The target was an AraC-type DNA-binding protein from Hyphomicrobiales, or possibly one domain of it.

Target sequence: METSEAQLHEQLQGKKPVPSLKFSTEPFQKKEQFDAWCDFTTTMSDLKSVAPVTEGFRGRVTSYHLDRLLLTNFELSPMSFTFTKEIVRKSNFDHWCLSIATKGSALSQSDTGSFRATPGKLVLHSYAKPFVGAMDDISYAGLFFSRDDFWDIADALDQNEHQEVSGPMSSIVGDFILSLNNRIDSLTRTESIAVSEAFGHLVRAMVRQTPDALEEAKAPIAAAQFDRARRFIANNLKSPNLSPEMICAGLGISRRQLYYLFGRHGGVVNFIRNRRLAACYNALTRGDEKKLVSSVAYEFGFTNSSTFCRQFQSRYGFSPTEARSAWLSRQKLPGEENGTLSDWLGWLSDA

Starting minibinder sequence: DQERLREELRELAKEFFRLLLDTIRDSDSESLRRYARLSVEELPEFMKNVNDDNLERALRDLRREFRQFRFYLRFHRRLDRFDRRRRRR

The two are predicted to dock like this:
Amino acid sequence: METSEAQLHEQLQGKKPVPSLKFSTEPFQKKEQFDAWCDFTTTMSDLKSVAPVTEGFRGRVTSYHLDRLLLTNFELSPMSFTFTKEIVRKSNFDHWCLSIATKGSALSQSDTGSFRATPGKLVLHSYAKPFVGAMDDISYAGLFFSRDDFWDIADALDQNEHQEVSGPMSSIVGDFILSLNNRIDSLTRTESIAVSEAFGHLVRAMVRQTPDALEEAKAPIAAAQFDRARRFIANNLKSPNLSPEMICAGLGISRRQLYYLFGRHGGVVNFIRNRRLAACYNALTRGDEKKLVSSVAYEFGFTNSSTFCRQFQSRYGFSPTEARSAWLSRQKLPGEENGTLSDWLGWLSDA
Amino acid sequence: DQERLREELRELAKEFFRLLLDTIRDSDSESLRRYARLSVEELPEFMKNVNDDNLERALRDLRREFRQFRFYLRFHRRLDRFDRRRRRR
Repeated sequence: METSEAQLHEQLQGKKPVPSLKFSTEPFQKKEQFDAWCDFTTTMSDLKSVAPVTEGFRGRVTSYHLDRLLLTNFELSPMSFTFTKEIVRKSNFDHWCLSIATKGSALSQSDTGSFRATPGKLVLHSYAKPFVGAMDDISYAGLFFSRDDFWDIADALDQNEHQEVSGPMSSIVGDFILSLNNRIDSLTRTESIAVSEAFGHLVRAMVRQTPDALEEAKAPIAAAQFDRARRFIANNLKSPNLSPEMICAGLGISRRQLYYLFGRHGGVVNFIRNRRLAACYNALTRGDEKKLVSSVAYEFGFTNSSTFCRQFQSRYGFSPTEARSAWLSRQKLPGEENGTLSDWLGWLSDA
Repeated sequence: DQERLREELRELAKEFFRLLLDTIRDSDSESLRRYARLSVEELPEFMKNVNDDNLERALRDLRREFRQFRFYLRFHRRLDRFDRRRRRR
């Protein structure tokens, strides 16, 4: 029964708080504060402090995981930032951010647009393209969301990226972000999931009110098919029989439609492989030191240990054995490029 | 088939419960300990309400929550790196 199923799900999410990440440079010595901030945010951008590093750098972040959204608050000393083509290529971070400042200002520029963030102005930007800019003692809140969760309006968002978002819906979305930010510590995990769904409807309404954006938006039917396909893959990820044919049969869609849905991922086979590699990474970094690396690979549908190791190495820059050893010893791996904030933001892509 | 699913659910719940208790005992993060304490309170009520009609959904939901908790734990390991660096200076 519907009530029974909804209540069961809510019992697992219940009264517990929204998962959160908090970091501040304040406890560090002044001369180390900027380096600590850069280490925390590695792969977000190249940063330069405006003031001499020895004078200190205030960096504070609080981020909340609302299922399909991350609500992130920043308080930052003046700095410049560069998000290069190399960082874009090396990161798996392709999210959009809708943000609103409460104090201070920022300028940002990409090849598709520019914006000046000032208090009360809603801005949209993407981490899928390079950008540069600077900020001046800013406080702001942003909602991060993935391209996969907003697959149907991704092209429409790209046409409006790196700009101030105007119009009456932008004021409503900005007020939503600020209200959520003020109340997030009072929300339960169940409530935050409902909020995440509500934001999805608001963003889609905002996008679909402009004539050009309406033409770029994908049909709701295709968006539902993409979500069902992602869910089908997640539920069958461990099966060595998972294939494009199995997905097509399970969902009642054609191979042509399946390739259309996963075009941005380089095809459904590539999507499956990357999800399997991520699952193996997480299994290896949980401290179960008794499992063989090959057993983990086999559990997640790889059929050849050597192929798994090569693909894992290619994706992460280190071997599966190195990943487990570094986790057990709580060390950062050589060649690991993601900082803690980038990994946290990447959680949206892995969920 | 139903008996296999029940056994999988019991084993996952035992593993999850052990991980939650270990987290309460061992973690330096108060926010993570609070999350774990509340999960310990919620898990028995969840298990009590599982029946034959909802068994497959219950297993799927518990797997998802266990996976989410393990992601959350992973990030606290990375935060410990910053704390160790701070203490060494």

All structures and outcomes described here were computed, and none was confirmed by experiment.

The first candidate carried p.Leu62Phe in the binder's third helix, where leucine had only grazed the target's Leu12. Owing to this mutation, the complex was predicted to weaken greatly. No reliable pose emerged. So slight a contact did not explain the loss, though the ring may have been too large for the space.

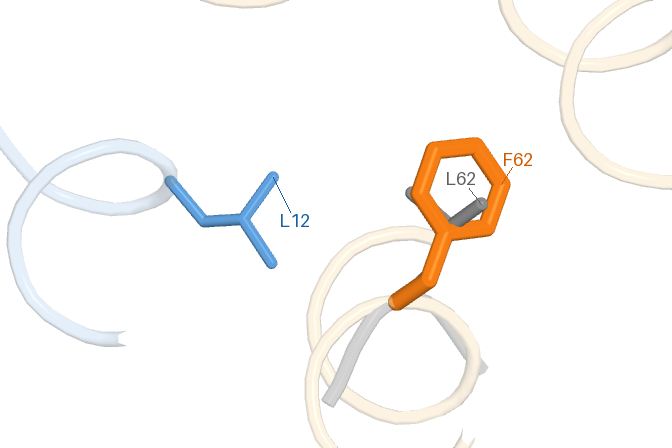
The p.Leu62Phe variant laid onto the earlier pose near Leu12, with the old side chain gray, the new one orange and target residues blue. Here and below, any dashes link polar atoms that lie close in one sampled model; some don't hold up in repeat predictions, and the text doesn't count them.

The mutation p.Arg74Ala removed a third-helix side chain that had rested against the target's Tyr281 and Trp327 and formed a salt bridge with Asp343. In the prediction, it appeared neutral. Alanine made no lasting contact, suggesting that the arginine's interactions were dispensable. The starting design remained the running best.

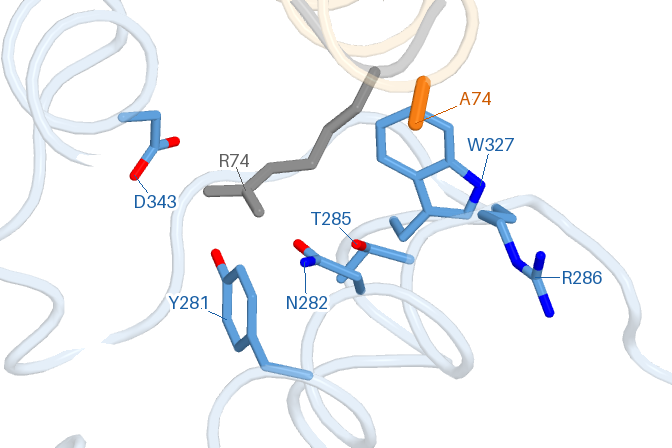
The site of p.Arg74Ala, with target residues including Tyr281, Trp327 and Asp343.

Next, p.Gln68Phe, p.Arg78Lys and p.Arg86Tyr were combined in the third helix. Gln68 had hydrogen-bonded to the target's Trp347, Arg78 had paired with its Glu336 and Asp343, and Arg86 had lain against its Pro27 and Phe28. With these mutations engineered in, the binder was predicted to be a far tighter partner, and it became the running best.

In a shifted pose, Phe68 met the target's Pro19, His65, Arg189 and Trp347, while Lys78 kept the bridge to Asp343. Tyr86 contacted the target's Phe28 and Ala36 and hydrogen-bonded to Asp39. The rings plausibly buried more nonpolar surface, but this candidate alone could not apportion the credit.

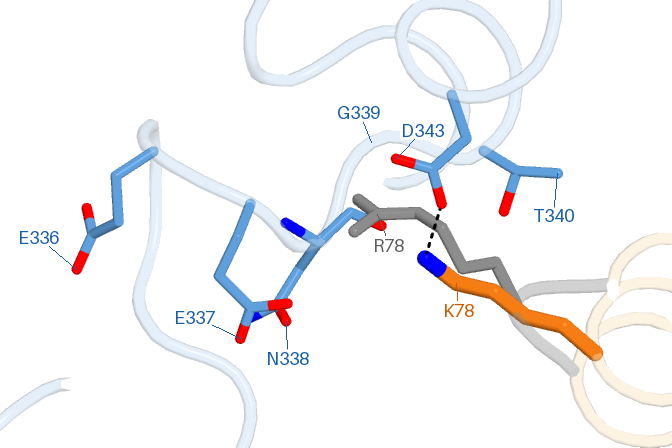
The site of p.Arg78Lys, with target residues including Glu336, Thr340 and Asp343.

The mutation p.Tyr86Glu replaced that tyrosine beside the target's Phe28, Ala36 and Asp39. Carrying it, the modelled complex appeared far less stable than the running best. The binder found no dependable pose. Glutamate lacked the ring and would probably have been repelled by the target's Asp39 and nearby acidic residues.

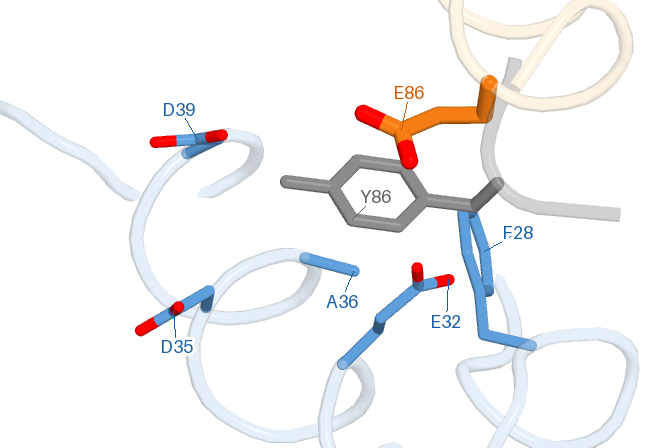
The site of p.Tyr86Glu, with the target's Phe28, Glu32, Asp35, Ala36 and Asp39.

Another candidate joined p.Glu45Arg in the second helix with p.Arg67Trp and p.Leu79Met in the third. Glu45 and Arg67 had only brushed the target's Gln11 and Trp347, respectively, while Leu79 had contacted its Leu21 and Thr340. Owing to these mutations, the complex was expected to weaken.

Arg45 stayed marginal, Trp67 reached the target's Asn282 and Phe300, and Met79 added its Phe23 and Phe40. The binder's His76 lost a hydrogen bond to the backbone of target Ser20. The wider contacts did not explain the decline, and no single mutation could be blamed.

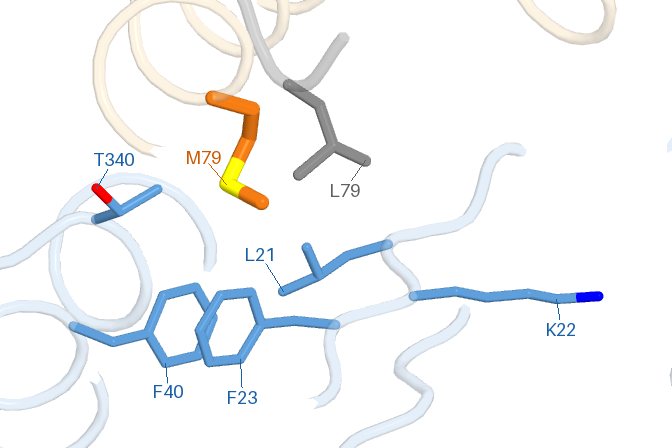
The site of p.Leu79Met, with target residues including Leu21, Phe23, Phe40 and Thr340.

The mutations p.Asn49Phe, p.Arg57Phe and p.Tyr72Glu were tested together. Asn49, in the second helix, had hydrogen-bonded to the target's Gln11. In the third, Arg57 had paired with the target's Glu5, and Tyr72 had contacted its Pro19 and Trp344 while bonding to the Ser20 backbone. The calculation indicated severely compromised binding.

Phe49 lay against Gln11 and Phe57 against the target's Glu5, Leu8 and His9, but Glu72 scarcely reached Trp344. Trading a well-packed ring for a charge was a plausible cause, although the lost polar bonds may also have mattered.

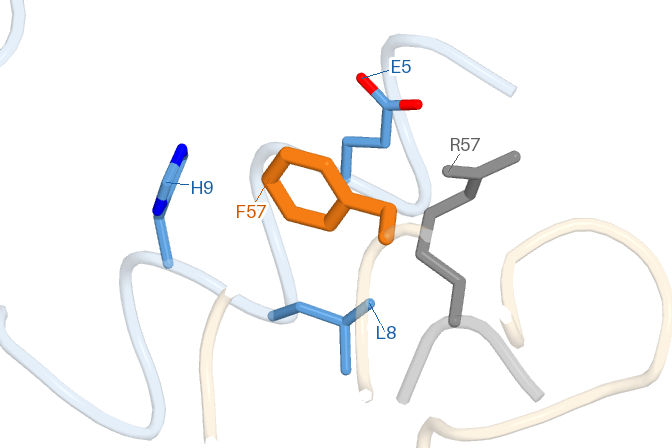
The site of p.Arg57Phe, with the target's Glu5, Leu8 and His9.

With p.Tyr86Arg, the tyrosine that had touched the target's Phe28, Ala36 and Asp39 reverted to the starting residue. The target was predicted to find this binder a much looser partner. Arginine retained only Phe28, with no salt bridge to Asp39. Since both charges had fared poorly, the site seemed to favor a neutral ring with a hydroxyl, and Tyr86 had probably contributed to the earlier gain.

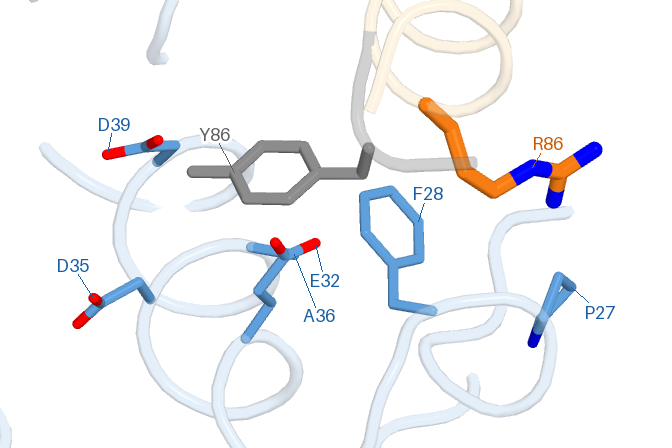
The site of p.Tyr86Arg, with target residues including Phe28, Ala36 and Asp39.

In the second helix, p.Phe46Leu replaced a ring that had sat against Leu8 and Leu12 of the target's N-terminal helix. Carrying leucine, the complex appeared less stable than the running best in the prediction. Leu46 held no steady contact, and the binder's Asn49 and Asn54 also lost their hold on that helix. Leucine was hydrophobic but apparently lacked the reach.

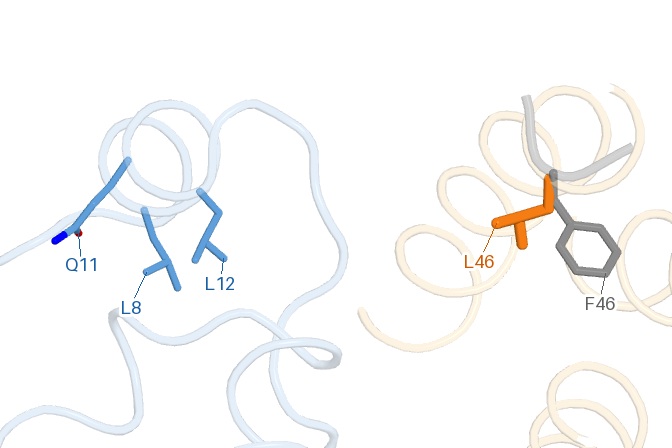
The site of p.Phe46Leu, with the target's Leu8, Gln11 and Leu12.

The mutation p.Ala58Ser added a hydroxyl to a third-helix residue that had just skimmed the target's Leu8. The complex was predicted to hold about as well as before. Serine touched Leu8 equally lightly, so this peripheral position seemed to tolerate either small residue. Alanine was retained.

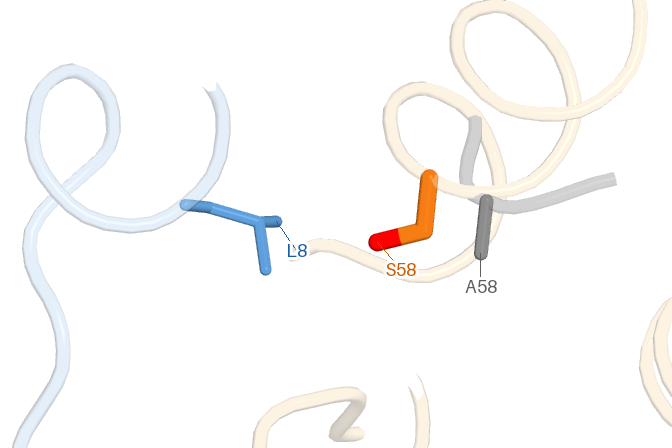
The site of p.Ala58Ser, with the target's Leu8.

A further candidate altered the third helix with p.Phe68Gln, p.Phe75Trp and p.Phe82Trp. Phe68 had contacted the target's Pro19, His65, Arg189 and Trp347; Phe75 its Leu21, Thr340 and Trp344; and Phe82 its Phe23, Ala36, Asp39 and Phe40. By computation, these mutations badly compromised binding. No trustworthy pose was obtained. The loss of the ring at 68, crowding by either tryptophan, or both could have been responsible.

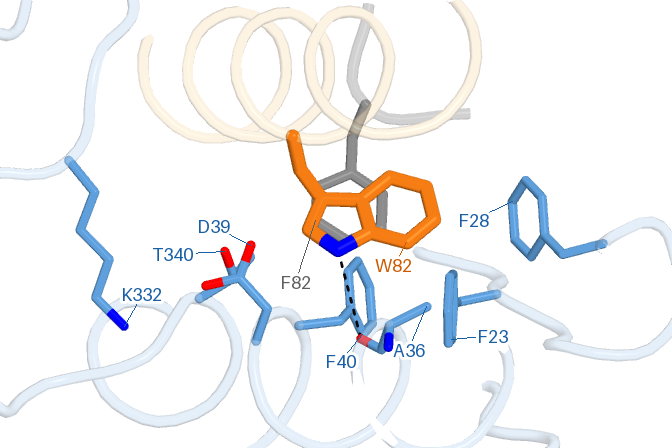
The site of p.Phe82Trp, with target residues including Phe23, Ala36, Asp39 and Phe40.

The mutation p.Phe68Leu changed only the ring lying among the target's Pro19, His65, Arg189 and Trp347. A binder so engineered was expected to be a looser partner. Leucine kept just Trp347, the residue that the original glutamine had also reached. A broad aromatic side chain seemed necessary to span this site.

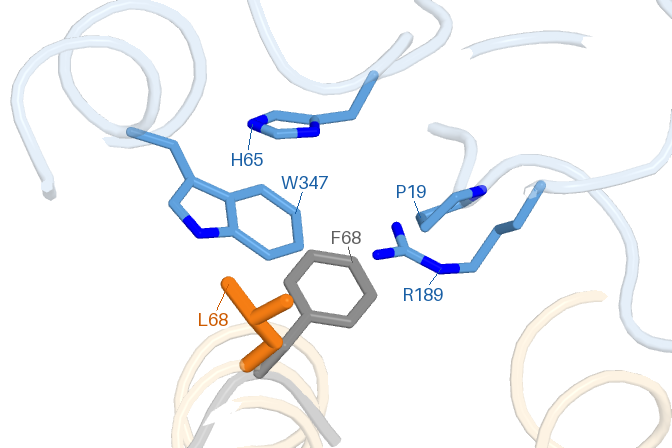
The site of p.Phe68Leu, with the target's Pro19, His65, Arg189 and Trp347.

With p.Leu62Gln, a polar residue replaced the leucine at the edge of the target's Leu12. The modelled complex appeared far less stable than the running best. Gln62 made no persistent contact, the pose moved, and the binder's Phe46 left the target's Leu8 and Leu12. As phenylalanine had also fared badly here, leucine's size and nonpolar character may both have helped to position the binder's helices.

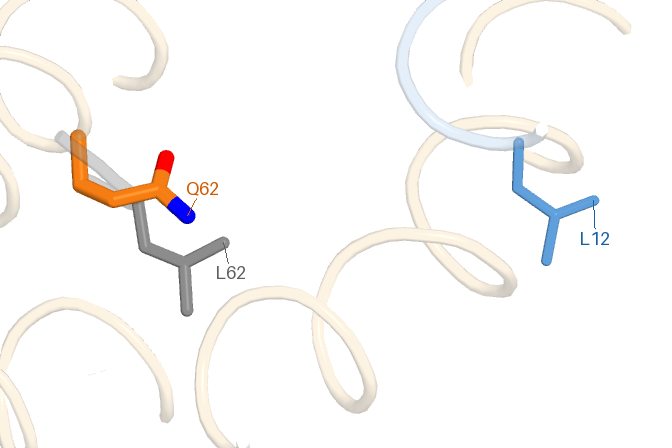
The site of p.Leu62Gln, with the target's Leu12.

The mutation p.Phe75Ile put a branched side chain where the ring had met the target's Leu21, Thr340 and Trp344. Owing to it, the complex was predicted to strengthen, and this candidate became the running best. Ile75 gave up Leu21 and lay against Thr340, Asp343 and Trp344 on the target's C-terminal helix, while the binder's Lys78 gained contact with Thr340. The smaller residue may have let the helices fit together more comfortably.

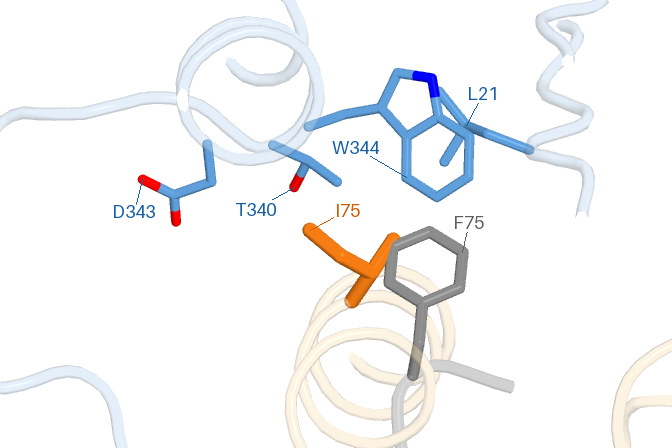
The site of p.Phe75Ile, with the target's Leu21, Thr340, Asp343 and Trp344.

Next came p.Tyr35Trp, p.Val50Leu and p.Arg77Tyr. Tyr35, in the second helix, had contacted the target's Lys16 and Pro19 and hydrogen-bonded to Arg189. Val50, in a loop, had grazed the target's Leu8, and Arg77, in the third helix, had rested on its Trp327 near the like-charged Arg330. Together they appeared neutral in the prediction and were not kept.

Trp35 hydrogen-bonded to the target's Pro17 backbone instead, Leu50 made no steady contact, and Tyr77 met its Trp327 and Arg330 and bonded to the Ala326 backbone. The mutations may have been individually mild or may have offset one another.

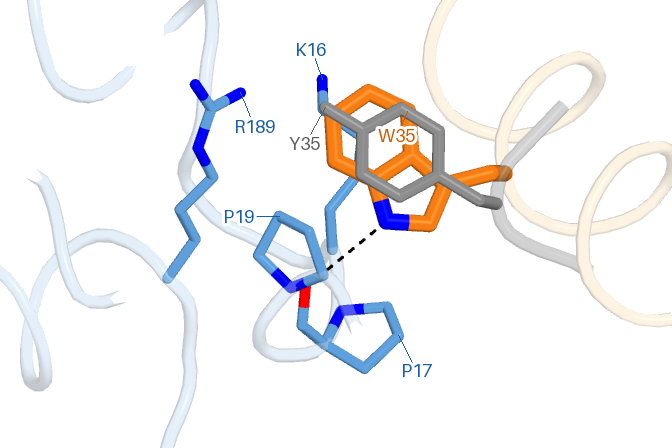
The site of p.Tyr35Trp, with the target's Lys16, Pro17, Pro19 and Arg189.

The mutation p.Phe71Ile replaced a third-helix ring that had contacted the target's Asp343, Trp344 and Trp347. The target was predicted to find this binder a tighter partner, making it the running best. Ile71 lay against the target's Asn282 and Trp347, and the binder's Ser31 and Glu41 gained polar bonds to target Ser20 and Lys15, respectively. As at position 75, reduced bulk may have allowed better seating.

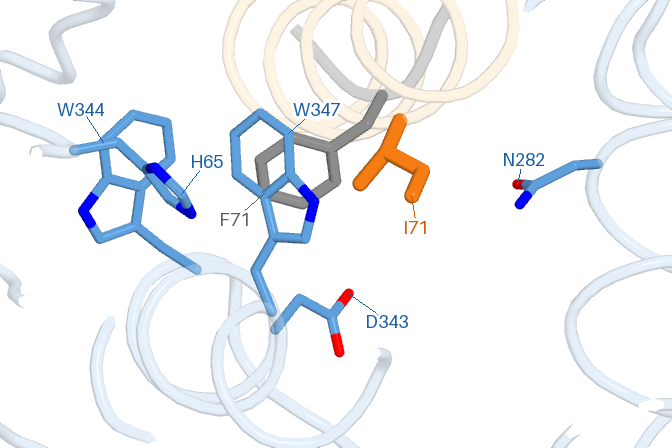
The site of p.Phe71Ile, with target residues including Asn282, Trp344 and Trp347.

With p.Phe46Asp, a short acidic residue took the place of the ring on the target's Leu8 and Leu12. Carrying it, the computed complex appeared far less stable than the running best. Asp46 had no lasting contact, the pose shifted, and the binder's Arg34 and Tyr35 left the target's Pro17. Aspartate presumably lacked both the reach and the nonpolar surface that this patch required.

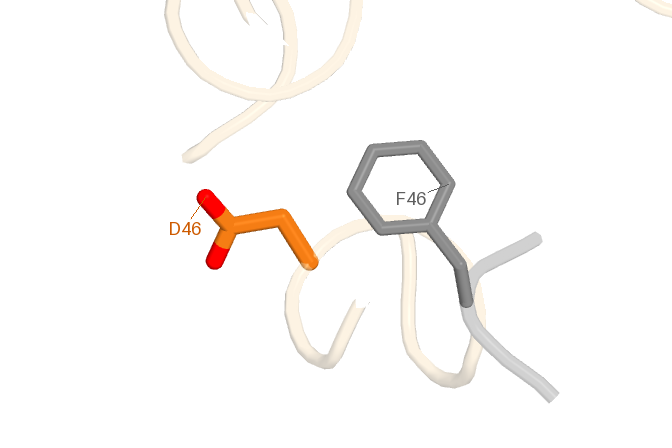
The site of p.Phe46Asp, with the old binder laid onto the new pose and no target residue close enough to be drawn.

The best design overall carried p.Gln68Phe, p.Phe71Ile, p.Phe75Ile, p.Arg78Lys and p.Arg86Tyr. It was predicted to bind far better than the starting design, with a confidently modelled interface.

Final sequence: DQERLREELRELAKEFFRLLLDTIRDSDSESLRRYARLSVEELPEFMKNVNDDNLERALRDLRREFRFFRIYLRIHRKLDRFDRRYRRR

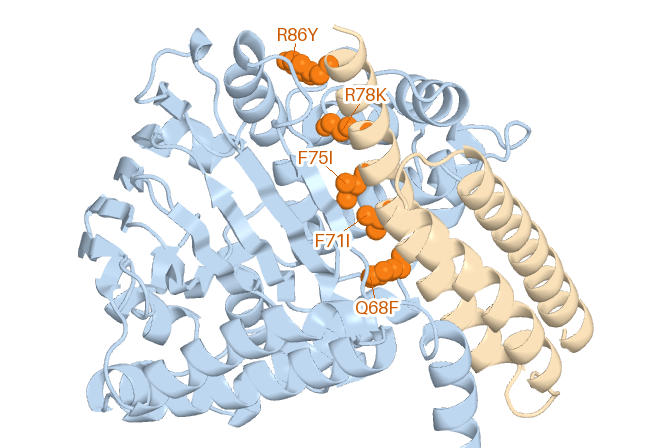
The whole final complex, with the target pale blue, the binder pale orange and the side chains that differed from the start as orange spheres.

The predictions favored a binder whose third helix carried most of the interface, with rings at particular sites. These were Phe68 between the target's Pro19 and Trp347, and Tyr86 against its Phe28 and Asp39, joined by Phe46 from the second helix on its Leu8 and Leu12. At binder positions 71 and 75, facing the target's C-terminal tryptophans, isoleucine was preferred to phenylalanine, and position 62 favored leucine despite its modest contact. Tyr72, Lys78, Leu79 and Phe82 were also well engaged in the final model, although none was tested alone, whereas Arg74 and Ala58 each tolerated a small replacement.

The predictions disfavored either charge at binder position 86, leucine or aspartate at 46, leucine at 68, and a bulkier or polar residue at 62. The target appeared to reward side chains sized to each patch more than added bulk or extra contacts.